User: I have a nanobody and its target, a HIT domain-containing protein from Actinomycetes.

Target: MNPGHLLVIPRAHVADVGTDPVVSAAAMTRAAELAADLPAANVITSKGSAATQTVFHLHIHVVPRADGDGLPLPWTPQHNARTRTPMGDQQ

Starting nanobody: QVQLQESGGGLVQAGGSLRLSCAASGRTSDTYAMGWFRQAPGKEREFVATINMDDGSTYYTDSVKGRFTISRDNAKNTVYLQMNSLKPDDTAVYYCAADIIVVKGVPPGRYYDYWGQGTQVTVSS

Predicted starting complex, target first:
């Protein structure tokens, strides 16, 4: 978990970002306000166990980023190399 | 989601007292904190007081500490601001606000998601 990682959770019980868009919008507005104070951030939420959701109550992650912090994203090279190319080993 | 309605404002002489009320309706169990803000003519809205709806802890801005008391009545879904020893500088529109979002590791009452329409308080010298 990156330093300064914030976890934004509505008090209203909703399982995920898709359950009640009005609640999700309030939580995202708060996440945006928090992110505005950061020079770089990812804002991430997961729906369903296939997306690694383990607690079925909406969580929005505000993840501060810095150059070279190495946090993997869908478009970054991955170190868990199940690929046939050595490209996955460079990182 | 949560609607807020303030009442109890009015005209009062310096040294007097008023009690403001903020009635919450809708999904009132969702509130994490409720607070009071005020805005004087030509000035920015400023924080006055907040109450944690879970444990009842309170926090006040320095200029009202010892004179104002925030309290709650959970059965009525209502928060109060008892204002004693009023000064002309307390003249403002007072707004109630509700915080419905937990940020882990951040105390409640720092950010607010819903706001009332305000009630005027005028303190004559």
């Amino acid at each position: 978990m990156n330093p300064g990682h914030l976890l934004v959770i509505p008090r209203a019980h909703v399982a995920d970002v898709g359950t009640d868009p009005v609640v999700s919008a309030a939580a995202m507005t708060r996440a945006a306000e928090l992110a505005a104070d950061l020079p770089a951030a990812n804002v991430i939420t997961s729906k369903g166990s296939a997306a690694t959701q383990t607690v079925f109550h909406l969580h929005i992650h505000v993840v501060p980023r810095a150059d070279g912090d190495g946090l993997p994203l869908p478009w970054t090279p991955q170190h868990n190399a199940r690929t046939r190319t050595p490209m996955g080993d460079q990182q | 989601q949560v609607q807020l309605q303030e009442s109890g404002g009015g005209l009062v002489q310096a040294g007097g007292s008023l009690r403001l009320s903020c009635a919450a309706s809708g999904r009132t169990s969702d509130t994490y904190a409720m607070g009071w803000f005020r805005q004087a003519p030509g000035k920015e809205r400023e924080f006055v007081a907040t109450i944690n709806m879970d444990d009842g802890s309170t926090y006040y801005t320095d200029s009202v500490k010892g004179r104002f008391t925030i309290s709650r009545d959970n059965a009525k879904n209502t928060v109060y601001l008892q204002m004693n020893s009023l000064k002309p500088d307390d003249t403002a529109v007072y707004y109630c606000a509700a915080d419905i979002i937990v940020v882990k590791g951040v105390p409640p009452g720092r950010y607010y998601d819903y706001w009332g329409q305000g009630t005027q308080v005028t303190v004559s010298s």

How does the starting design sit?

Advisor: Mostly through CDR3. Numbering each chain sequentially, without an antibody scheme, binder I100, V102 and K104 form backbone hydrogen bonds with target R11, I9 and L7, like a paired strand. Binder I101, V103 and Y111 lean on the target helix carrying R30. Salt bridges join binder D99 and D113 to target R30, binder D54 to target R11, and binder R27 to target D20. Every structure and binding outcome here is computed, not measured.

User: Binder I100 has that backbone bond and D113 that salt bridge. Does the I100P, D113E mutant become less sticky?

Advisor: Yes, it is predicted to be less sticky. Both interactions survive, but CDR1 shifts, gaining backbone bonds to target R11 and losing its hold on D20 and A12. Proline's rigidity or glutamate's extra length may be responsible.

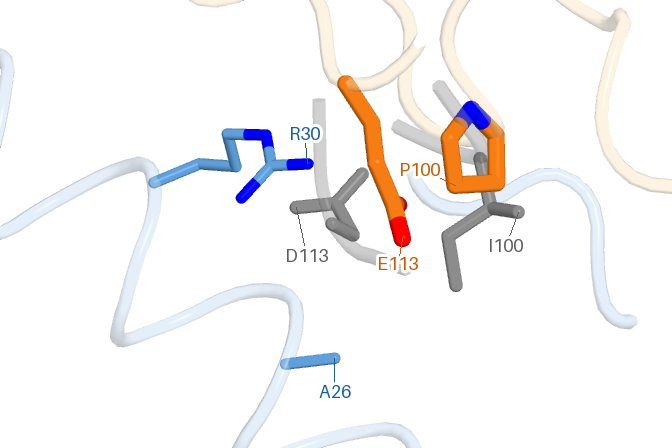
I100P and D113E near target A26 and R30, with old side chains gray, new ones orange and target residues blue. Here and below, any dashes link polar atoms that lie close in one sampled model; some don't hold up in repeat predictions, and the text doesn't count them.

User: V103 touches target L6, R30 and L34, and Y111 touches R30 and L34. Would ordering V103T, Y111L give me a better binder?

Advisor: No, a worse one is predicted. T103 hydrogen-bonds to target R30 but leaves L6, and L111 no longer reaches L34. Reduced nonpolar coverage may be the cost.

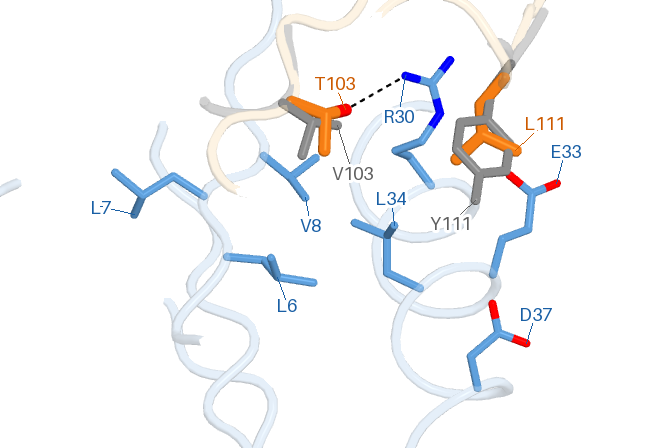
V103T and Y111L with target L6, R30 and L34.

User: I101 nestles among target P10, A26, A27 and R30, and V102 lies against I9 and R11. True or false: I101Q, V102L weakens binding.

Advisor: False; predicted binding barely shifts, so the starting design stays. Q101 touches target V8, A27 and R30, and L102 keeps I9 but leaves R11. A new hydrogen bond from binder Y111 to target D37 may offset the losses.

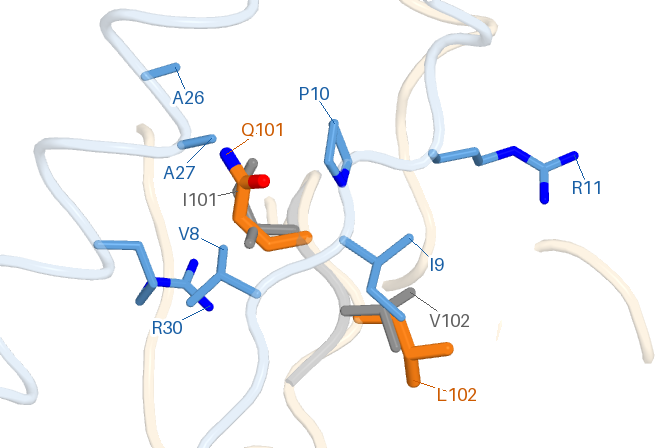
I101Q and V102L with target V8, I9, A27 and R30.

User: K104 rests on target L7, and D113 pairs with R30. Keep, cut or indifferent on K104I, D113N?

Advisor: Keep; predicted binding improves, making this the best design so far. I104 retains the backbone bond and touches both target L7 and I9, nonpolar neighbors that plausibly suit isoleucine. N113 only grazes target A26 and R30, so that salt bridge appears dispensable. Either mutation could account for the gain.

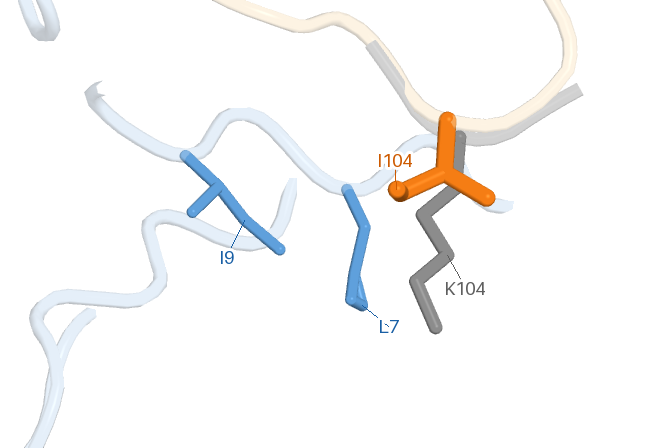
K104I beside target L7 and I9.

User: On that background, I101 holds its pocket and Y111 touches target R30 and E33. Does I101V, Y111L weaken or strengthen the grip?

Advisor: It weakens the predicted grip greatly. V101 gains target V8 but loses A26 and the hydrogen bond to R30, while L111 stops lying against R30. Both smaller side chains probably cover the helix less well.

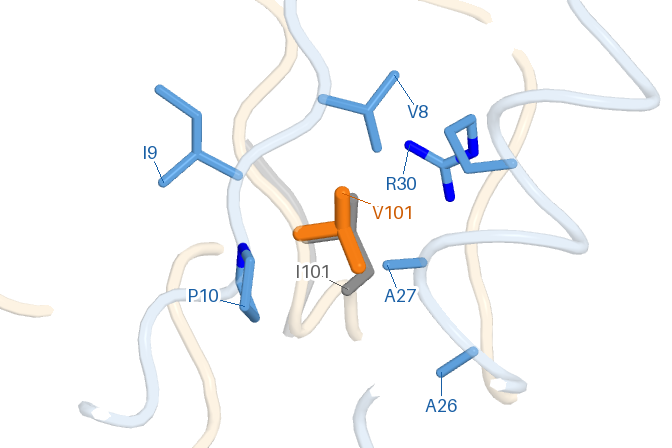
I101V with target V8, P10, A26 and R30.

User: D99 pairs with target R30, beside the I101 pocket. Is D99Y, I101E less sticky?

Advisor: Yes, far less in the prediction, which finds no reliable binding arrangement. Removing a salt bridge while putting a charge in a largely nonpolar pocket is a plausible cause.

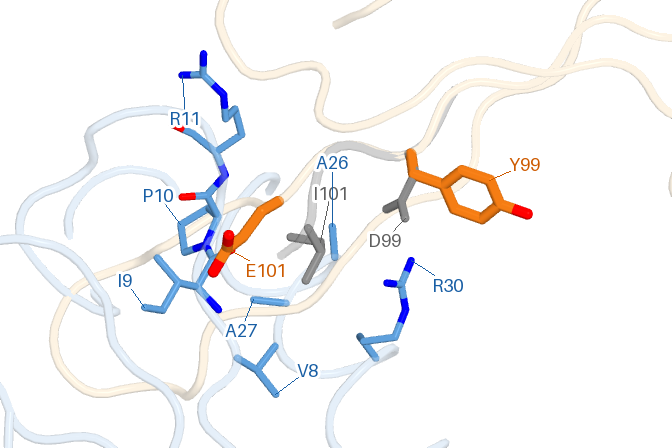
D99Y and I101E, overlaid on the earlier design's pose, near target P10, A27 and R30.

User: I104 touches target L7 and I9, and I101 reaches A26. Would I101V, I104Y be a better binder to order?

Advisor: No, it is predicted to be worse. Y104 keeps isoleucine's contacts, whereas V101 gains target V8 but loses P10, A26 and the bond to R30. That points toward the valine without clearing the tyrosine.

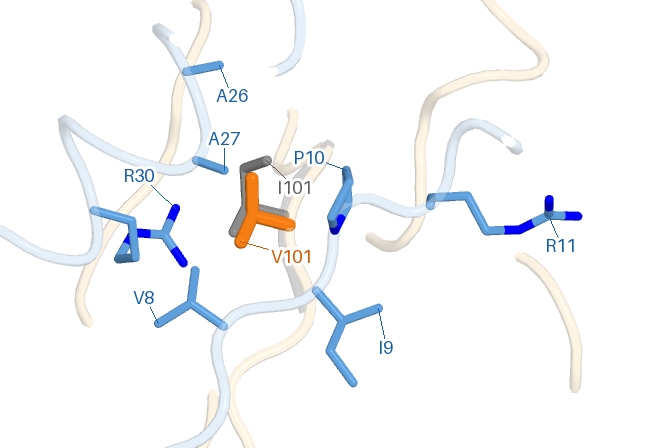
I101V among target V8, P10, A26 and A27.

User: D99 bridges to target R30 and I100 bonds to R11. True or false: D99N, I100L makes a weaker binder.

Advisor: True, the model has it weaker. L100 keeps the backbone bond, but N99 has no stable contact, and binder I101 loses its bond to target R30. The missing negative charge probably matters.

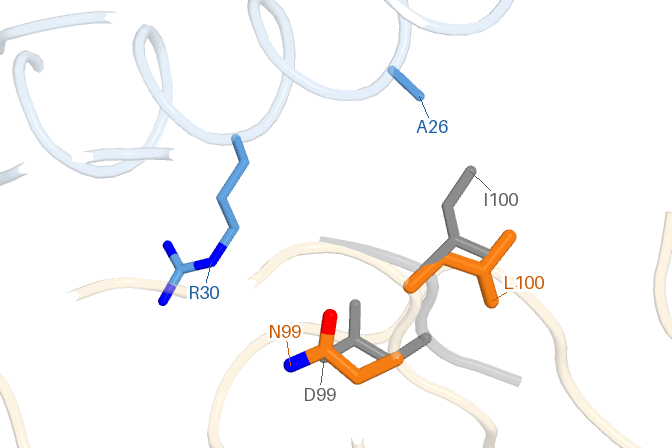
D99N and I100L near target A26 and R30.

User: N113 only brushes target A26 and R30, and I100 bonds through its backbone. What is the call on I100N, N113G?

Advisor: Cut; predicted binding worsens sharply. N100 keeps its bond, G113 makes no lasting contact, and binder I101 loses target A26 and its bond to R30. These positions may help shape the loop, which flexible glycine could loosen.

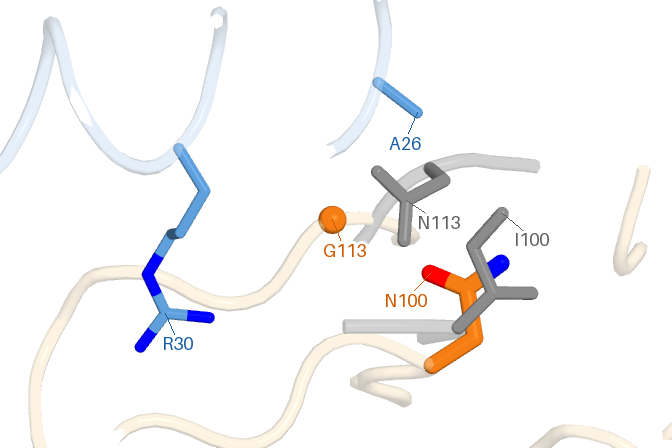
I100N and N113G near target A26 and R30.

User: V102 pairs with the backbone of target I9, next to the I101 pocket. Does I101V, V102P weaken or strengthen the grip?

Advisor: It weakens it severely in the prediction, leaving no trustworthy pose. Proline lacks the amide hydrogen used in strand pairing, which probably compounds any cost of shortening I101.

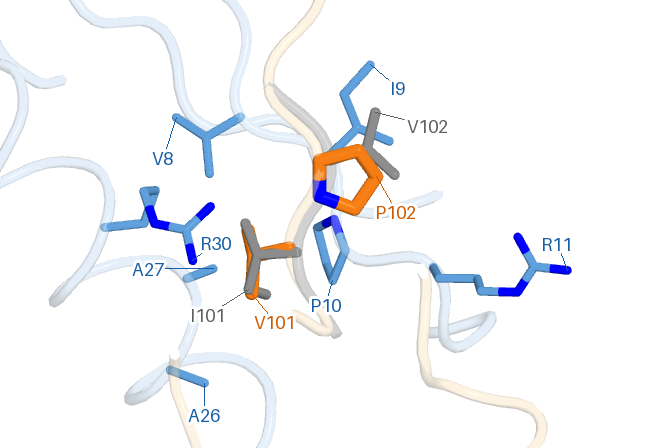
I101V and V102P with target I9, P10 and R11.

User: Binder S29 in CDR1 skims target R11, while Y111 touches R30 and E33. Is S29Q, Y111F less sticky?

Advisor: No, it is predicted to be about equally sticky, and is not carried forward. Q29 still just skims target R11. F111 keeps E33 but loses its contacts with R30. The tyrosine hydroxyl seems to matter little.

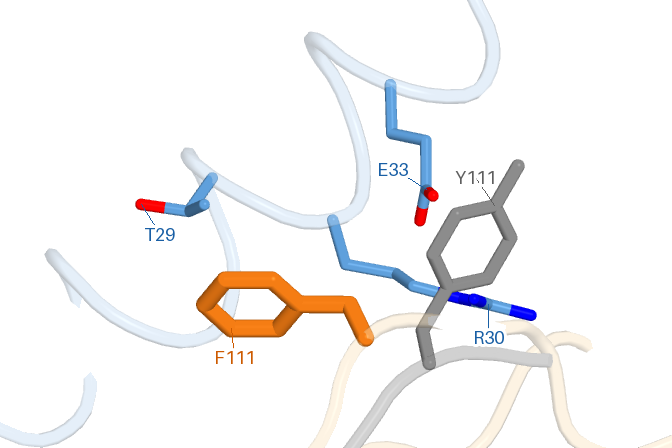
Y111F beside target T29, R30 and E33.

User: Y32 is in light contact with target R11, and Y111 lies on the helix. Would ordering Y32P, Y111V get me a better binder?

Advisor: No, a much worse one is expected, with no dependable pose. Proline could distort CDR1, and valine may be too short to cover the helix.

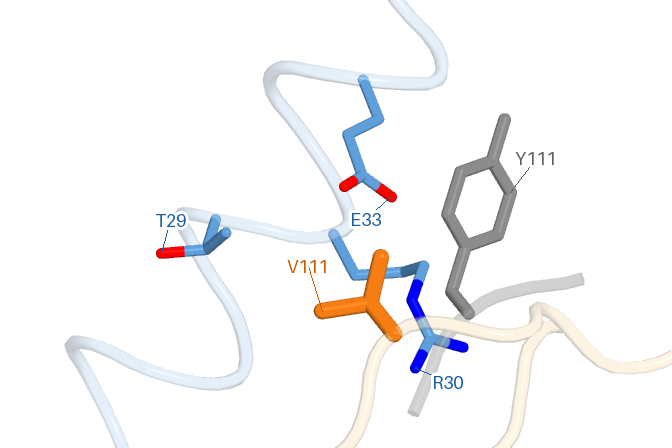
Y111V near target T29, R30 and E33.

User: Binder R27 pairs with target D20, and T31 grazes R11. True or false: R27H, T31D weakens binding.

Advisor: True, it is predicted to be far weaker, and the model cannot place it confidently. Mostly neutral histidine would give up the salt bridge, but with no contacts to inspect, the cause is unclear.

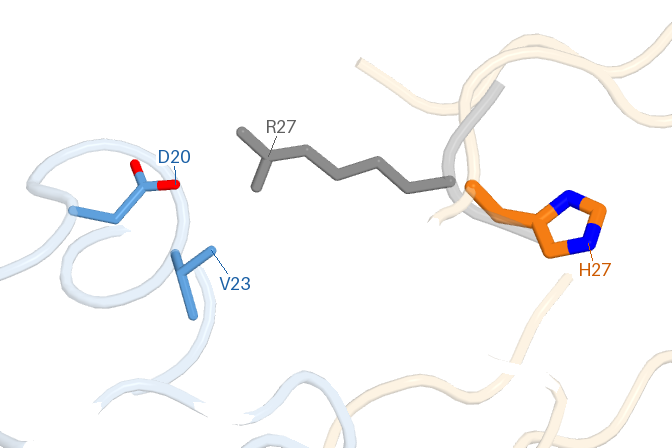
R27H near target D20 and V23.

User: I100 and V102 hold target R11 and I9 through their backbones. Keep, cut or indifferent on I100T, V102I?

Advisor: Keep; modelled binding improves, and this becomes the best design so far. Both backbone bonds persist, I102 adds nonpolar contact with target I9, and binder V106 meets target L6. Threonine and isoleucine both branch close to the backbone, which favors strand shapes and may preserve the pairing. Their contributions cannot be separated.

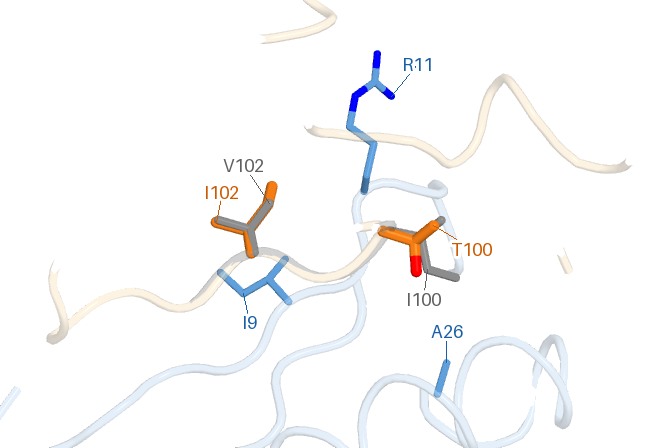
I100T and V102I with target I9, R11 and A26.

User: T100 now bonds to target R11, and R27 still pairs with D20. Does R27F, T100W weaken or strengthen the grip?

Advisor: It weakens the computed grip. W100 spreads over target P10, R11, A12, V23 and A26, but F27 finds no steady partner and binder D30 leaves target A12. The added bulk may not repay the disturbance to CDR1.

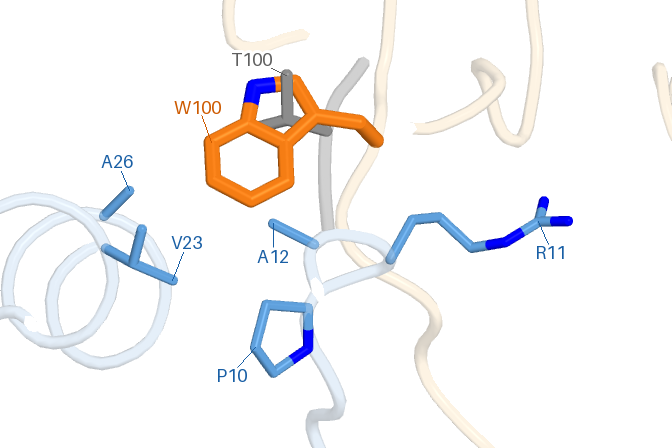
T100W with target P10, R11, A12, V23 and A26.

User: D54 in CDR2 bridges to target R11, and I101 fills its pocket. Is D54S, I101R less sticky?

Advisor: Yes, far less by prediction, with no credible pose. A salt bridge is removed, and a long, positive side chain would land beside target R30, so both mutations could hurt.

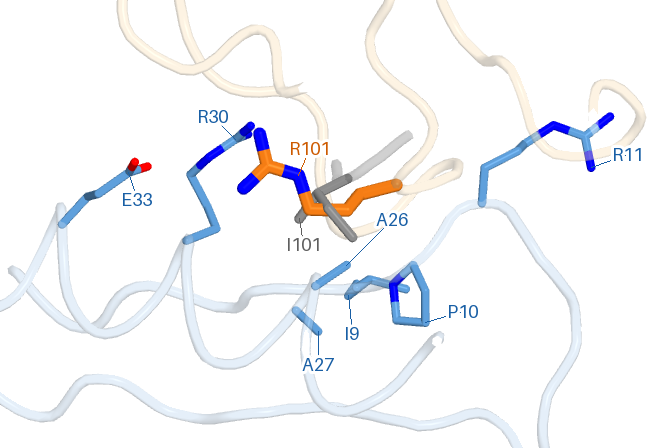
I101R, overlaid on the earlier design's pose, near target P10, A27 and R30.

User: T31 grazes target R11, and V103 touches R30 and L34. Would ordering T31I, V103T give me a better binder?

Advisor: Yes, a better one is predicted, so both are kept. T103 hydrogen-bonds to target R30 while still touching L34, and I31 remains peripheral. The gain comes despite losing the bridge from binder R27 to target D20 and some contact with L6 and I9. The new bond may help, which would suggest that Y111L hurt the earlier V103T mutant, though neither mutation appears alone.

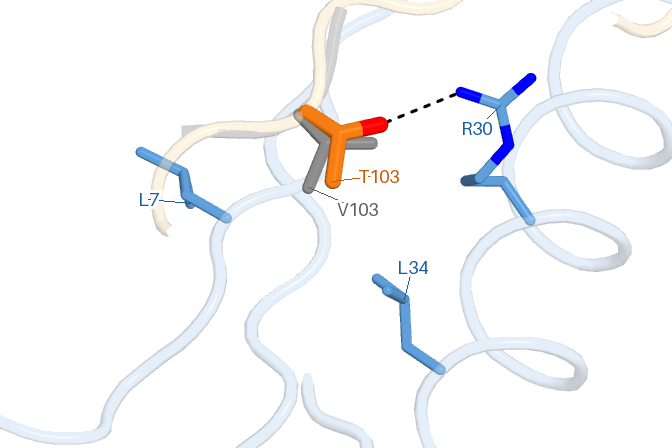
V103T with target L7, R30 and L34.

User: Which design comes out best overall?

Advisor: That one, carrying T31I, I100T, V102I, V103T, K104I and D113N. It is predicted to bind far better than the start, with a confidently modelled interface.

Final nanobody: QVQLQESGGGLVQAGGSLRLSCAASGRTSDIYAMGWFRQAPGKEREFVATINMDDGSTYYTDSVKGRFTISRDNAKNTVYLQMNSLKPDDTAVYYCAADTIITIGVPPGRYYNYWGQGTQVTVSS

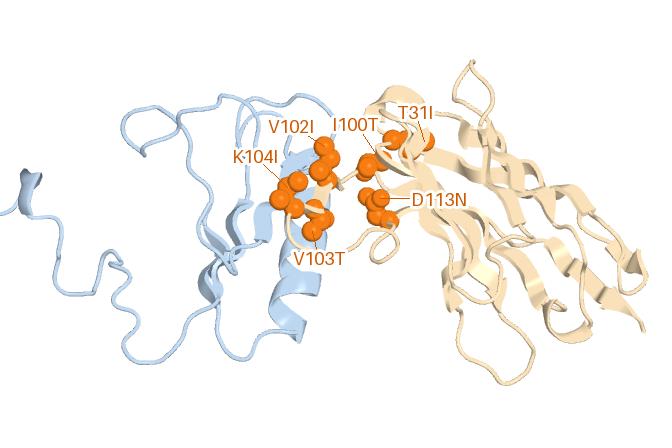
The final complex, with the target pale blue, the binder pale orange and side chains that differ from the start as orange spheres.

User: What does this target want from a binder?

Advisor: The predictions favor a CDR3 whose backbone at 100, 102 and 104 pairs with target R11, I9 and L7. They favor compact, branched side chains there: threonine at 100, and isoleucine at 102 and 104 against the nonpolar target strand. On the helix side, they favor isoleucine at 101 among target P10, A26, A27 and R30, threonine at 103 to bond with R30 and touch L34, and an aromatic ring at 111. Binder D54 and D99 supply the negative charges for target R11 and R30, while 113 can be a neutral asparagine.

Mutants fare worse in the predictions when they remove D54 or D99, replace R27, put valine or a charge at 101, shrink 111 to leucine or valine, or introduce glycine at 113 or proline at 32, 100 or 102. Because the mutations all come in pairs, each single-position preference is an inference.